The starting design is a nanobody that lays its CDR3 loop against a strand and a helix of Aquimonas MlaB, the STAS-domain component of the Mla lipid transporter.

Target sequence: MSKAEPALRARFEAGVLQLQGRLGVDEAAQLLAETTQHAAGLQRIDLGALDDIDSAGVACLHLLQRQARAAGRTLVLQPVSPRYRAICIAHRLSID

Starting nanobody: QVQLVESGGGLVQAGDSLRLSCAASGRTFSTANMGWFRQAPGKERERVASIEGGSGKPDYADSVKGRFTISRDNAKRTLYLQMNTLKPEDTAVYYCAARTSSFLEYWGQGTQVTVSS

Folding the sequences together gives this model.
Amino acid sequence: MSKAEPALRARFEAGVLQLQGRLGVDEAAQLLAETTQHAAGLQRIDLGALDDIDSAGVACLHLLQRQARAAGRTLVLQPVSPRYRAICIAHRLSID
Amino acid sequence: QVQLVESGGGLVQAGDSLRLSCAASGRTFSTANMGWFRQAPGKERERVASIEGGSGKPDYADSVKGRFTISRDNAKRTLYLQMNTLKPEDTAVYYCAARTSSFLEYWGQGTQVTVSS
Repeated sequence: MSKAEPALRARFEAGVLQLQGRLGVDEAAQLLAETTQHAAGLQRIDLGALDDIDSAGVACLHLLQRQARAAGRTLVLQPVSPRYRAICIAHRLSID
Repeated sequence: QVQLVESGGGLVQAGDSLRLSCAASGRTFSTANMGWFRQAPGKERERVASIEGGSGKPDYADSVKGRFTISRDNAKRTLYLQMNTLKPEDTAVYYCAARTSSFLEYWGQGTQVTVSS
């Protein structure tokens, strides 16, 4: 039976955005568009249930952190996986 | 800041009624599918009632049919849950939730409902 569920699922609760599934190029674009509308309330992104991430996904999360910093807020990304860390290193991105 | 804020919980006795409210903030919230969920200690969060964004059609878990009524006031951006004939097994933290897209769900912090026998 076909899966009706998207590759990425996100739950926003109490200032925390919990991600589950895969964060790739298609998912990253949609996530950025939706979270930009809600950026002021976003304090932390929980990556613990994220199964997969690519360079577009990492760039998306890094951009969200830069947007928060520009607005005087700190956006925490946790936990960070070895894959996330390796992609950040390869692209010379800080791991905050 | 986009938030869902529940209120109206408390400690009551079996047979009592309570009305929960969920105030929504944010500009894109007008036609979202919404619902009430609850989580008792040691149990998984379960759907209690839901209401479709467009049609306004309600749906209820079997355990609450006939006792609970979900409604929505779009002008006030508020979702309600009228809970009648409360039972001790209704004791839980009640959460308001809204789905605005295929993958993004918003959740409130919850309000405690405790029903003593």

All structures and outcomes here are computed predictions, untested by experiment. Residues are numbered sequentially along each chain, not by an antibody scheme.

The backbones of the binder's Phe103, Glu105 and Trp107 hydrogen-bond to the target strand at Ala10 and Phe12. Binder side chains Phe103, Leu104 and Tyr106 reach the helix, while framework Arg45 forms a salt bridge with target Glu13. Each step makes swaps in the parent, the best design so far.

## Step 1

Problem: Lys57, in CDR2, has no lasting contact with the target. Which direction does predicted binding move with K57S?

Solution: Nowhere; it stays about flat, and the parent stands. Serine makes no contact either, which probably explains why.

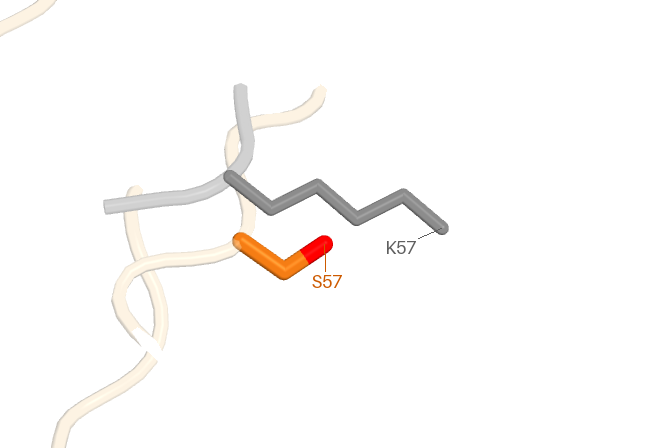
K57S, with the old side chain gray and the new one orange; target residues, blue elsewhere, are too distant to appear. Dashes in these pictures mark polar contacts in a single prediction; the description keeps to bonds found in a majority of the models.

## Step 2

Problem: In CDR3, Ser102 grazes target Pro6, and Leu104 rests on target Ala10 and Glu34. Is modelled binding tighter, looser or the same with S102G/L104I?

Solution: Tighter, and this becomes the parent. Ile104 meets target Phe12, Leu17 and Glu34, while Gly102 brushes Glu34. Binder Tyr106 and the Phe103 backbone gain hydrogen bonds to Glu34, though Phe103 loses its bond to Ala10. Isoleucine may fit the hydrophobic seam between strand and helix better, but the swaps cannot be credited separately.

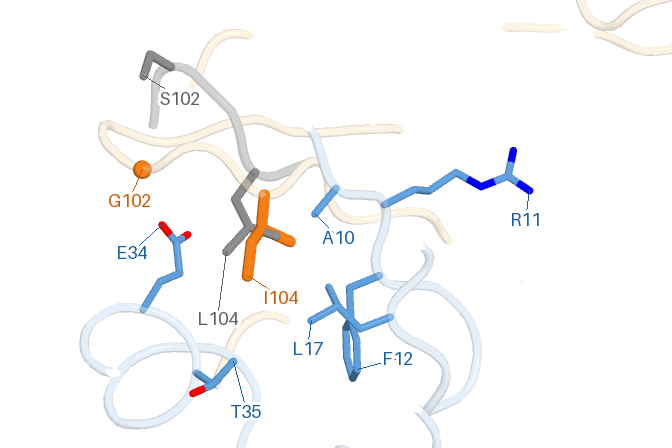
S102G/L104I near target Ala10, Phe12, Leu17 and Glu34.

## Step 3

Problem: Binder Phe103 lies against target Leu8, Arg9, Ala10, Gln30 and Leu31, and binder Tyr106 against target Phe12 and His38. What's the verdict on F103K/Y106R?

Solution: Unfavourable, with much weaker predicted binding. No reliable pose emerges, plausibly because charged, flexible chains replace rings on largely nonpolar surfaces.

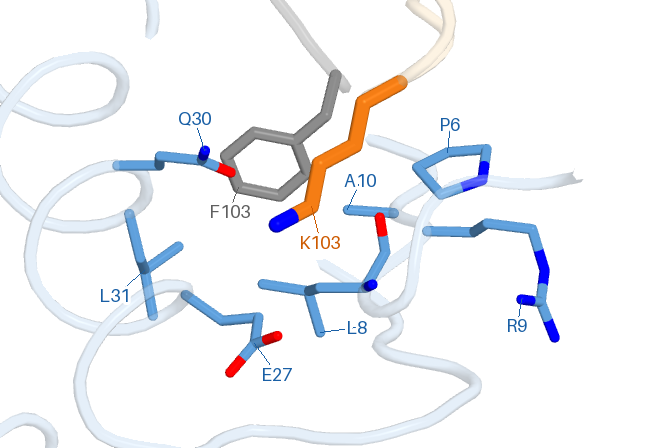
F103K, overlaid on the parent's pose, near target Leu8, Ala10 and Leu31.

## Step 4

Problem: Binder Phe103 still spans the target's strand and helix, from Leu8 to Leu31. Which way does predicted binding move with F103Y?

Solution: Upward, and the swap is kept. Tyr103 contacts target Leu8, Glu27 and Gln30 and restores the backbone bond to Ala10, while binder Ile104 gains target Leu31. Tyrosine likely preserves ring packing while its hydroxyl suits the site's polar rim.

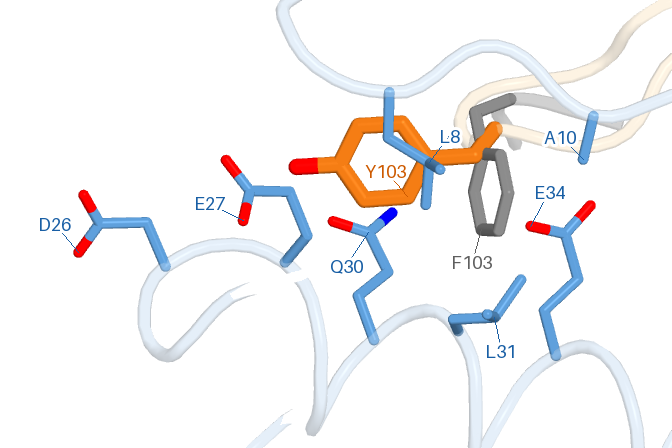
F103Y among target Leu8, Ala10, Glu27 and Gln30.

## Step 5

Problem: Binder Tyr106 sits on target Phe12 and His38 and hydrogen-bonds to Glu34. Give a verdict on Y106Q: tighter, looser or the same?

Solution: Far looser, by prediction, with no dependable pose. Glutamine can form hydrogen bonds too, so the missing ring is the likely cause.

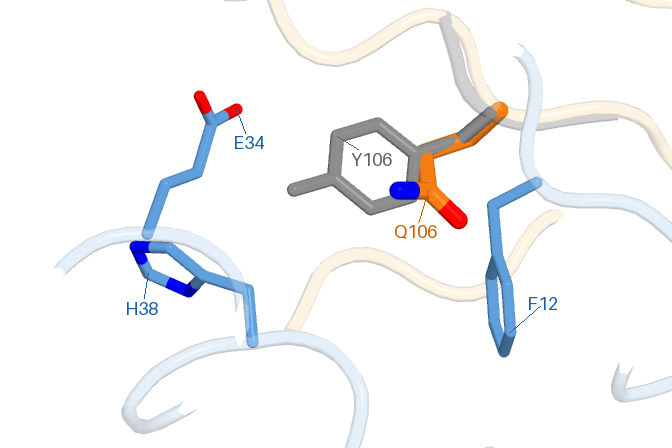
Y106Q, overlaid on the parent's pose, near target Phe12, Glu34 and His38.

## Step 6

Problem: Binder Tyr103 touches target Leu8, Glu27 and Gln30, and binder Tyr106 covers target Phe12 and His38. What's the verdict on Y103N/Y106S?

Solution: Unfavourable: expected binding is much weaker, and the binder's placement is uncertain. Small polar residues presumably cannot fill the space the rings occupy.

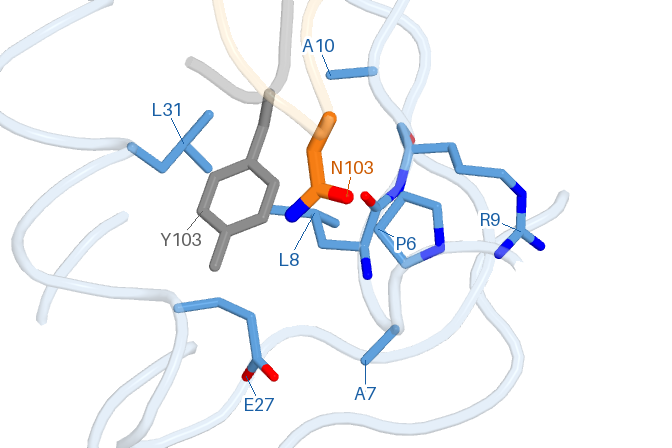
Y103N, overlaid on the parent's pose, near target Leu8, Glu27 and Leu31.

## Step 7

Problem: Binder Tyr103 bonds to the target's Ala10 backbone, and neighbouring Ile104 touches target Phe12, Leu17, Leu31 and Glu34. Which direction does computed binding move with Y103L/I104L?

Solution: Downward. Leu103 meets target Leu8, Ala10, Gln30 and Leu31 but lacks the Ala10 backbone bond, and Leu104 gives up target Phe12 and Leu31. Shape seems to matter as well as hydrophobicity.

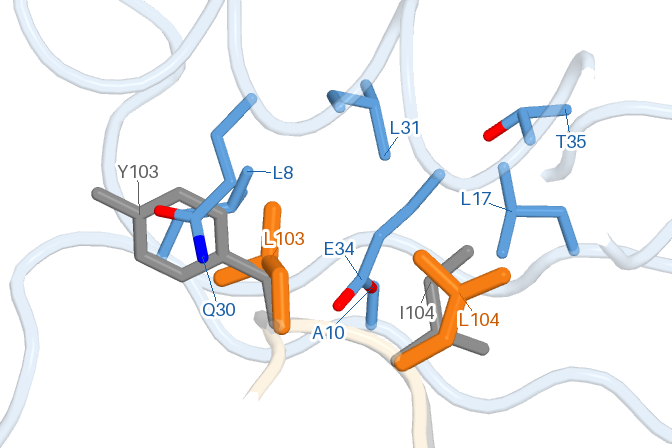
Y103L/I104L among target Leu8, Ala10, Leu17 and Leu31.

## Step 8

Problem: Arg27, in CDR1, has no stable contact, while binder Tyr106 touches target Phe12 and His38 and bonds to Glu34. Is predicted binding tighter, looser or the same with R27E/Y106F?

Solution: Tighter, and both swaps carry forward. Phe106 loses the hydrogen bond but keeps its packing and adds target Ala39. Binder Glu27 meets target His38, and binder Ile104 gains target Thr35. The hydroxyl appears dispensable, though either swap could supply the gain.

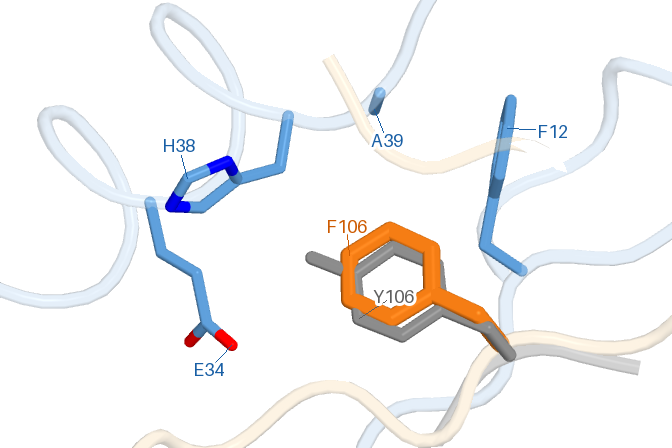
Y106F beside target Phe12, Glu34, His38 and Ala39.

## Step 9

Problem: Met34, in CDR1, makes no sustained contact, and Thr100, in CDR3, skims target Glu34. What's the verdict on M34D/T100E?

Solution: Unfavourable, with far weaker predicted binding and no trustworthy pose. Asp34 may disturb the nanobody's core, or Glu100 may repel target Glu34.

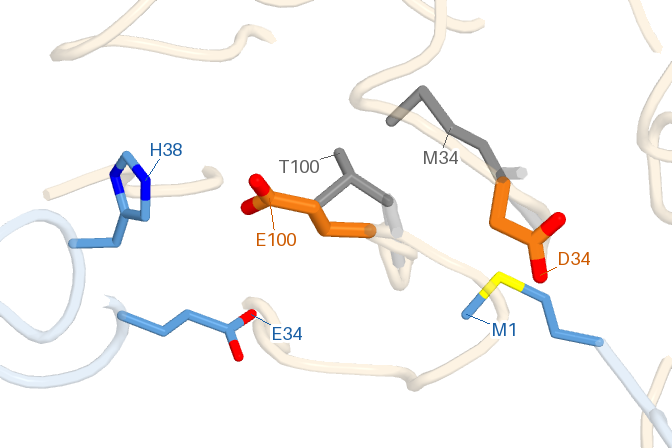
M34D/T100E, overlaid on the parent's pose, with target Met1, Glu34 and His38.

## Step 10

Problem: Binder Glu27 leans on target His38. Which way does modelled binding move with E27G?

Solution: Hardly anywhere, so the parent keeps Glu27. Glycine only grazes His38, and binder Phe106 loses target Ala39. Neither contact seems essential, suggesting that step 8 gains from Phe106 or from removing arginine.

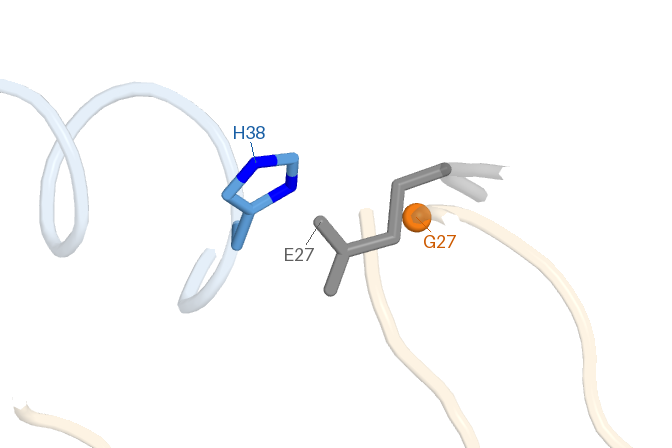
E27G beside target His38.

## Step 11

Problem: Binder Met34 lies off the interface, while binder Tyr103 touches target Leu8, Glu27, Gln30 and Leu31. Give a verdict on M34I/Y103H: tighter, looser or the same?

Solution: Much looser, as modelled. The pose shifts, His103 lies against target Asp26, Glu27 and Gln30, and the binder's N-terminus leaves target His38 and Ala40. Ile34 makes no contact. A smaller, more polar ring may hold the target's leucines poorly.

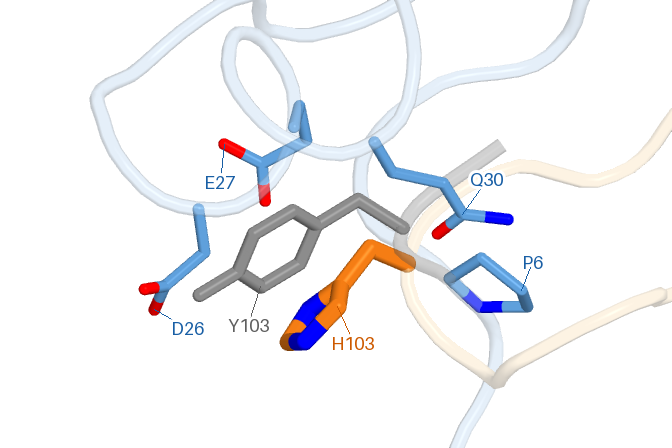
Y103H, with the parent overlaid on the variant's pose, near target Asp26, Glu27 and Gln30.

## Step 12

Problem: Asn33, in CDR1, has no regular target partner, and binder Phe106 covers target Phe12, His38 and Ala39. What's the verdict on N33I/F106Q?

Solution: Unfavourable: predicted binding falls sharply, and no pose is convincing. Step 5 suggests that glutamine at 106 is enough to explain this.

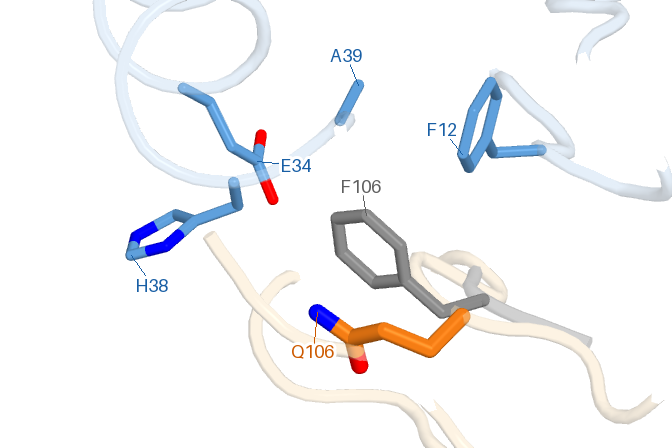
F106Q, overlaid on the parent's pose, near target Phe12, His38 and Ala39.

## Step 13

Problem: Again binder Asn33 is out of contact, and Phe106 sits on the target's Phe12 patch. Which direction does expected binding move with N33D/F106H?

Solution: Steeply downward. His106 still touches target Phe12 and His38 but not Ala39, binder Val2 stops packing against His38, and Asp33 makes no contact. These small changes hardly explain the drop; histidine's polarity or the new charge may contribute.

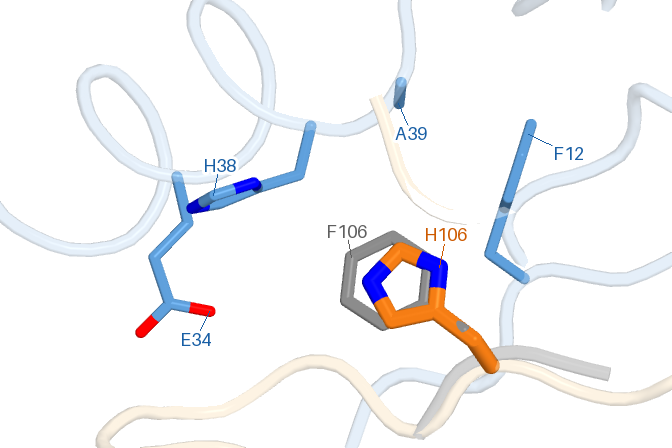
F106H beside target Phe12, His38 and Ala39.

## Step 14

Problem: Binder Gly102 lightly brushes target Gln30 and Glu34. Is predicted binding tighter, looser or the same with G102N?

Solution: Looser. The contacts do not explain it, since the Asn102 backbone bonds to target Glu34 and binder Tyr103 gains packing there. Perhaps glycine lets the loop bend with less strain.

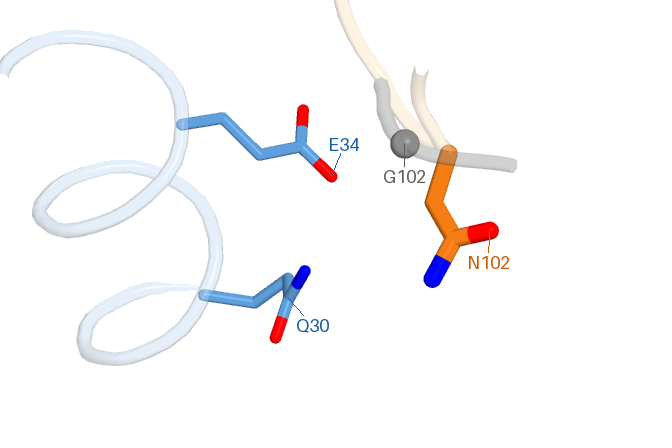
G102N beside target Gln30 and Glu34.

## Step 15

Problem: Binder Tyr103 and Phe106 cover the patches around target Leu8 and Phe12, respectively. What's the verdict on Y103S/F106S?

Solution: Unfavourable, with much weaker computed binding and no settled pose. Serines probably leave both patches bare.

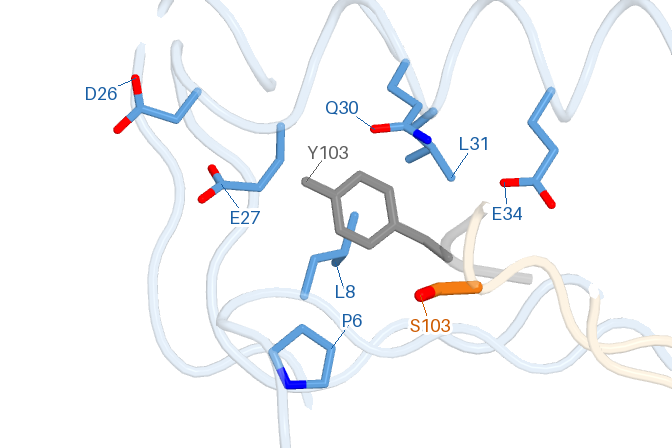
Y103S, overlaid on the parent's pose, near target Leu8, Gln30 and Leu31.

## Step 16

Problem: Binder Glu27 touches target His38, and binder Tyr103 lies by target Leu8 and Leu31. Which way does predicted binding move with E27H/Y103R?

Solution: Far downward. The pose shifts, with Arg103 forming a salt bridge to target Asp26. His27 makes no contact, and the binder's N-terminus releases target His38 and Ala40. The charge pair apparently cannot repay the lost packing.

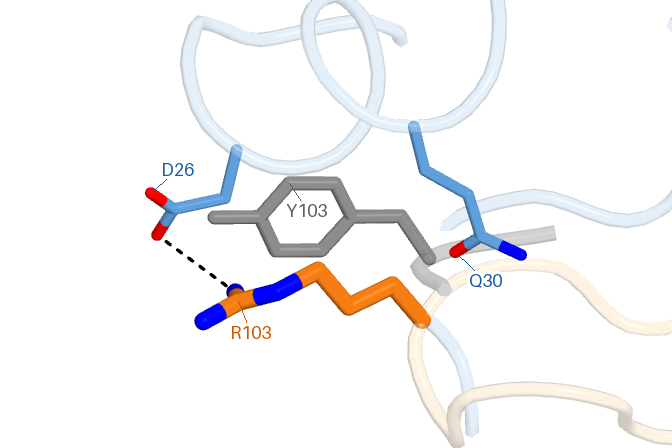
Y103R, with the parent overlaid on the variant's pose, near target Asp26 and Gln30.

## Step 17

Problem: Binder Glu27 and Phe106 both touch target His38, and the ring also meets Phe12 and Ala39. Give a verdict on E27P/F106L: tighter, looser or the same?

Solution: Much looser, by prediction. Leu106 retains target Phe12 and His38, Pro27 is out of contact, and binder Val2 loses its backbone bond to His38. Leucine may miss the ring's flat face, or proline may distort CDR1.

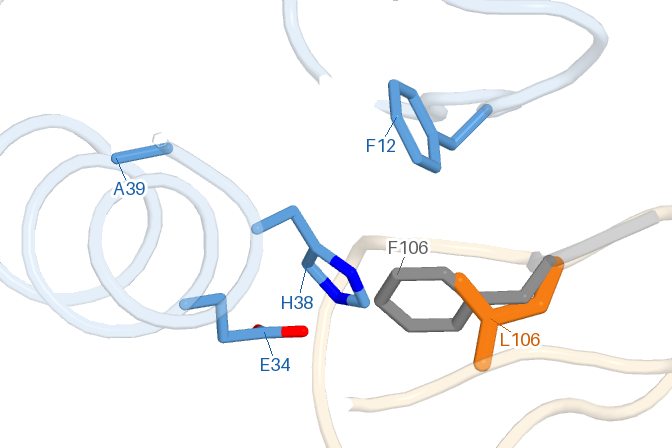
F106L beside target Phe12, His38 and Ala39.

## Step 18

Problem: Neither Met34 in CDR1 nor Ser50 in CDR2 consistently touches the target. What's the verdict on M34I/S50K?

Solution: Neutral. Predicted binding is about unchanged, and the parent stays. Both new residues remain off the interface, and the apparent tolerance of Ile34 points to Y103H as the trouble in step 11.

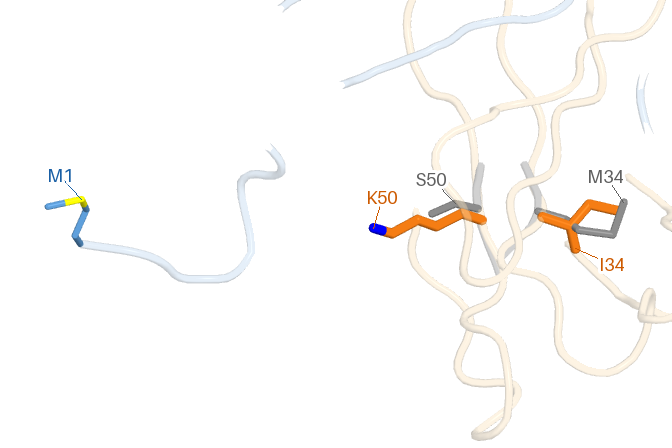
M34I/S50K with target Met1.

## Step 19

Problem: Ala97, at the base of CDR3, has no lasting contact, while binder Tyr103 bridges the target's strand and helix. Which direction does modelled binding move with A97E/Y103T?

Solution: Sharply downward. Thr103 touches target Leu8 and Arg9 and keeps the backbone bond to Glu34, but loses the helix packing and the Ala10 bond. Threonine is probably too short, although Glu97, which makes no contact, could also unsettle the loop.

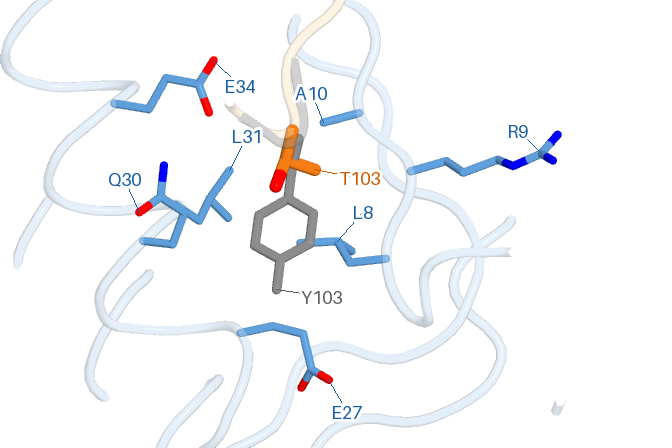
Y103T among target Leu8, Arg9, Ala10 and Glu34.

## What the target wants

The best design comes from step 8. It carries R27E/S102G/F103Y/L104I/Y106F and is predicted to bind far better than the start, with a confidently modelled interface.

Final nanobody: QVQLVESGGGLVQAGDSLRLSCAASGETFSTANMGWFRQAPGKERERVASIEGGSGKPDYADSVKGRFTISRDNAKRTLYLQMNTLKPEDTAVYYCAARTSGYIEFWGQGTQVTVSS

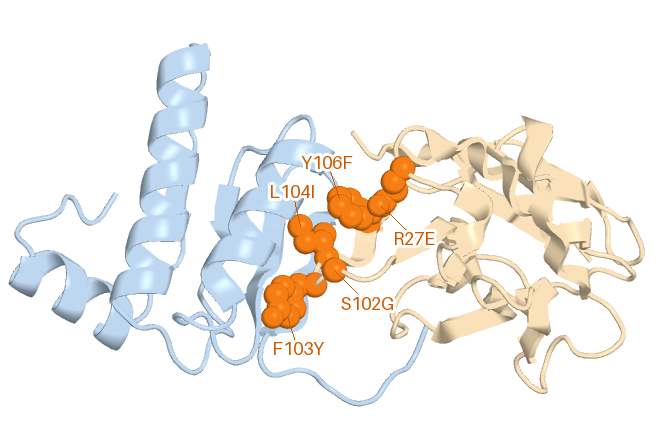
The final complex, with the target pale blue, the binder pale orange and side chains that differ from the start as orange spheres.

The predictions favour a CDR3 whose backbone pairs with the target strand at Ala10 and Phe12, through binder positions 103, 105 and 107, while its side chains fill the seam beside the helix. Position 103 does best with a large aromatic ring, tyrosine ahead of phenylalanine, against target Leu8, Glu27, Gln30 and Leu31. Position 106 calls for phenylalanine or tyrosine over target Phe12 and His38. Isoleucine at 104, reaching target Leu17 and Leu31, and glycine at 102 are favoured together.

The same predictions argue against small, charged or non-aromatic residues, and histidine, at 103 and 106, although most were tried alongside other swaps. They also disfavour asparagine at 102 and the acidic pair M34D/T100E. Binder positions 27, 50 and 57 appear more forgiving.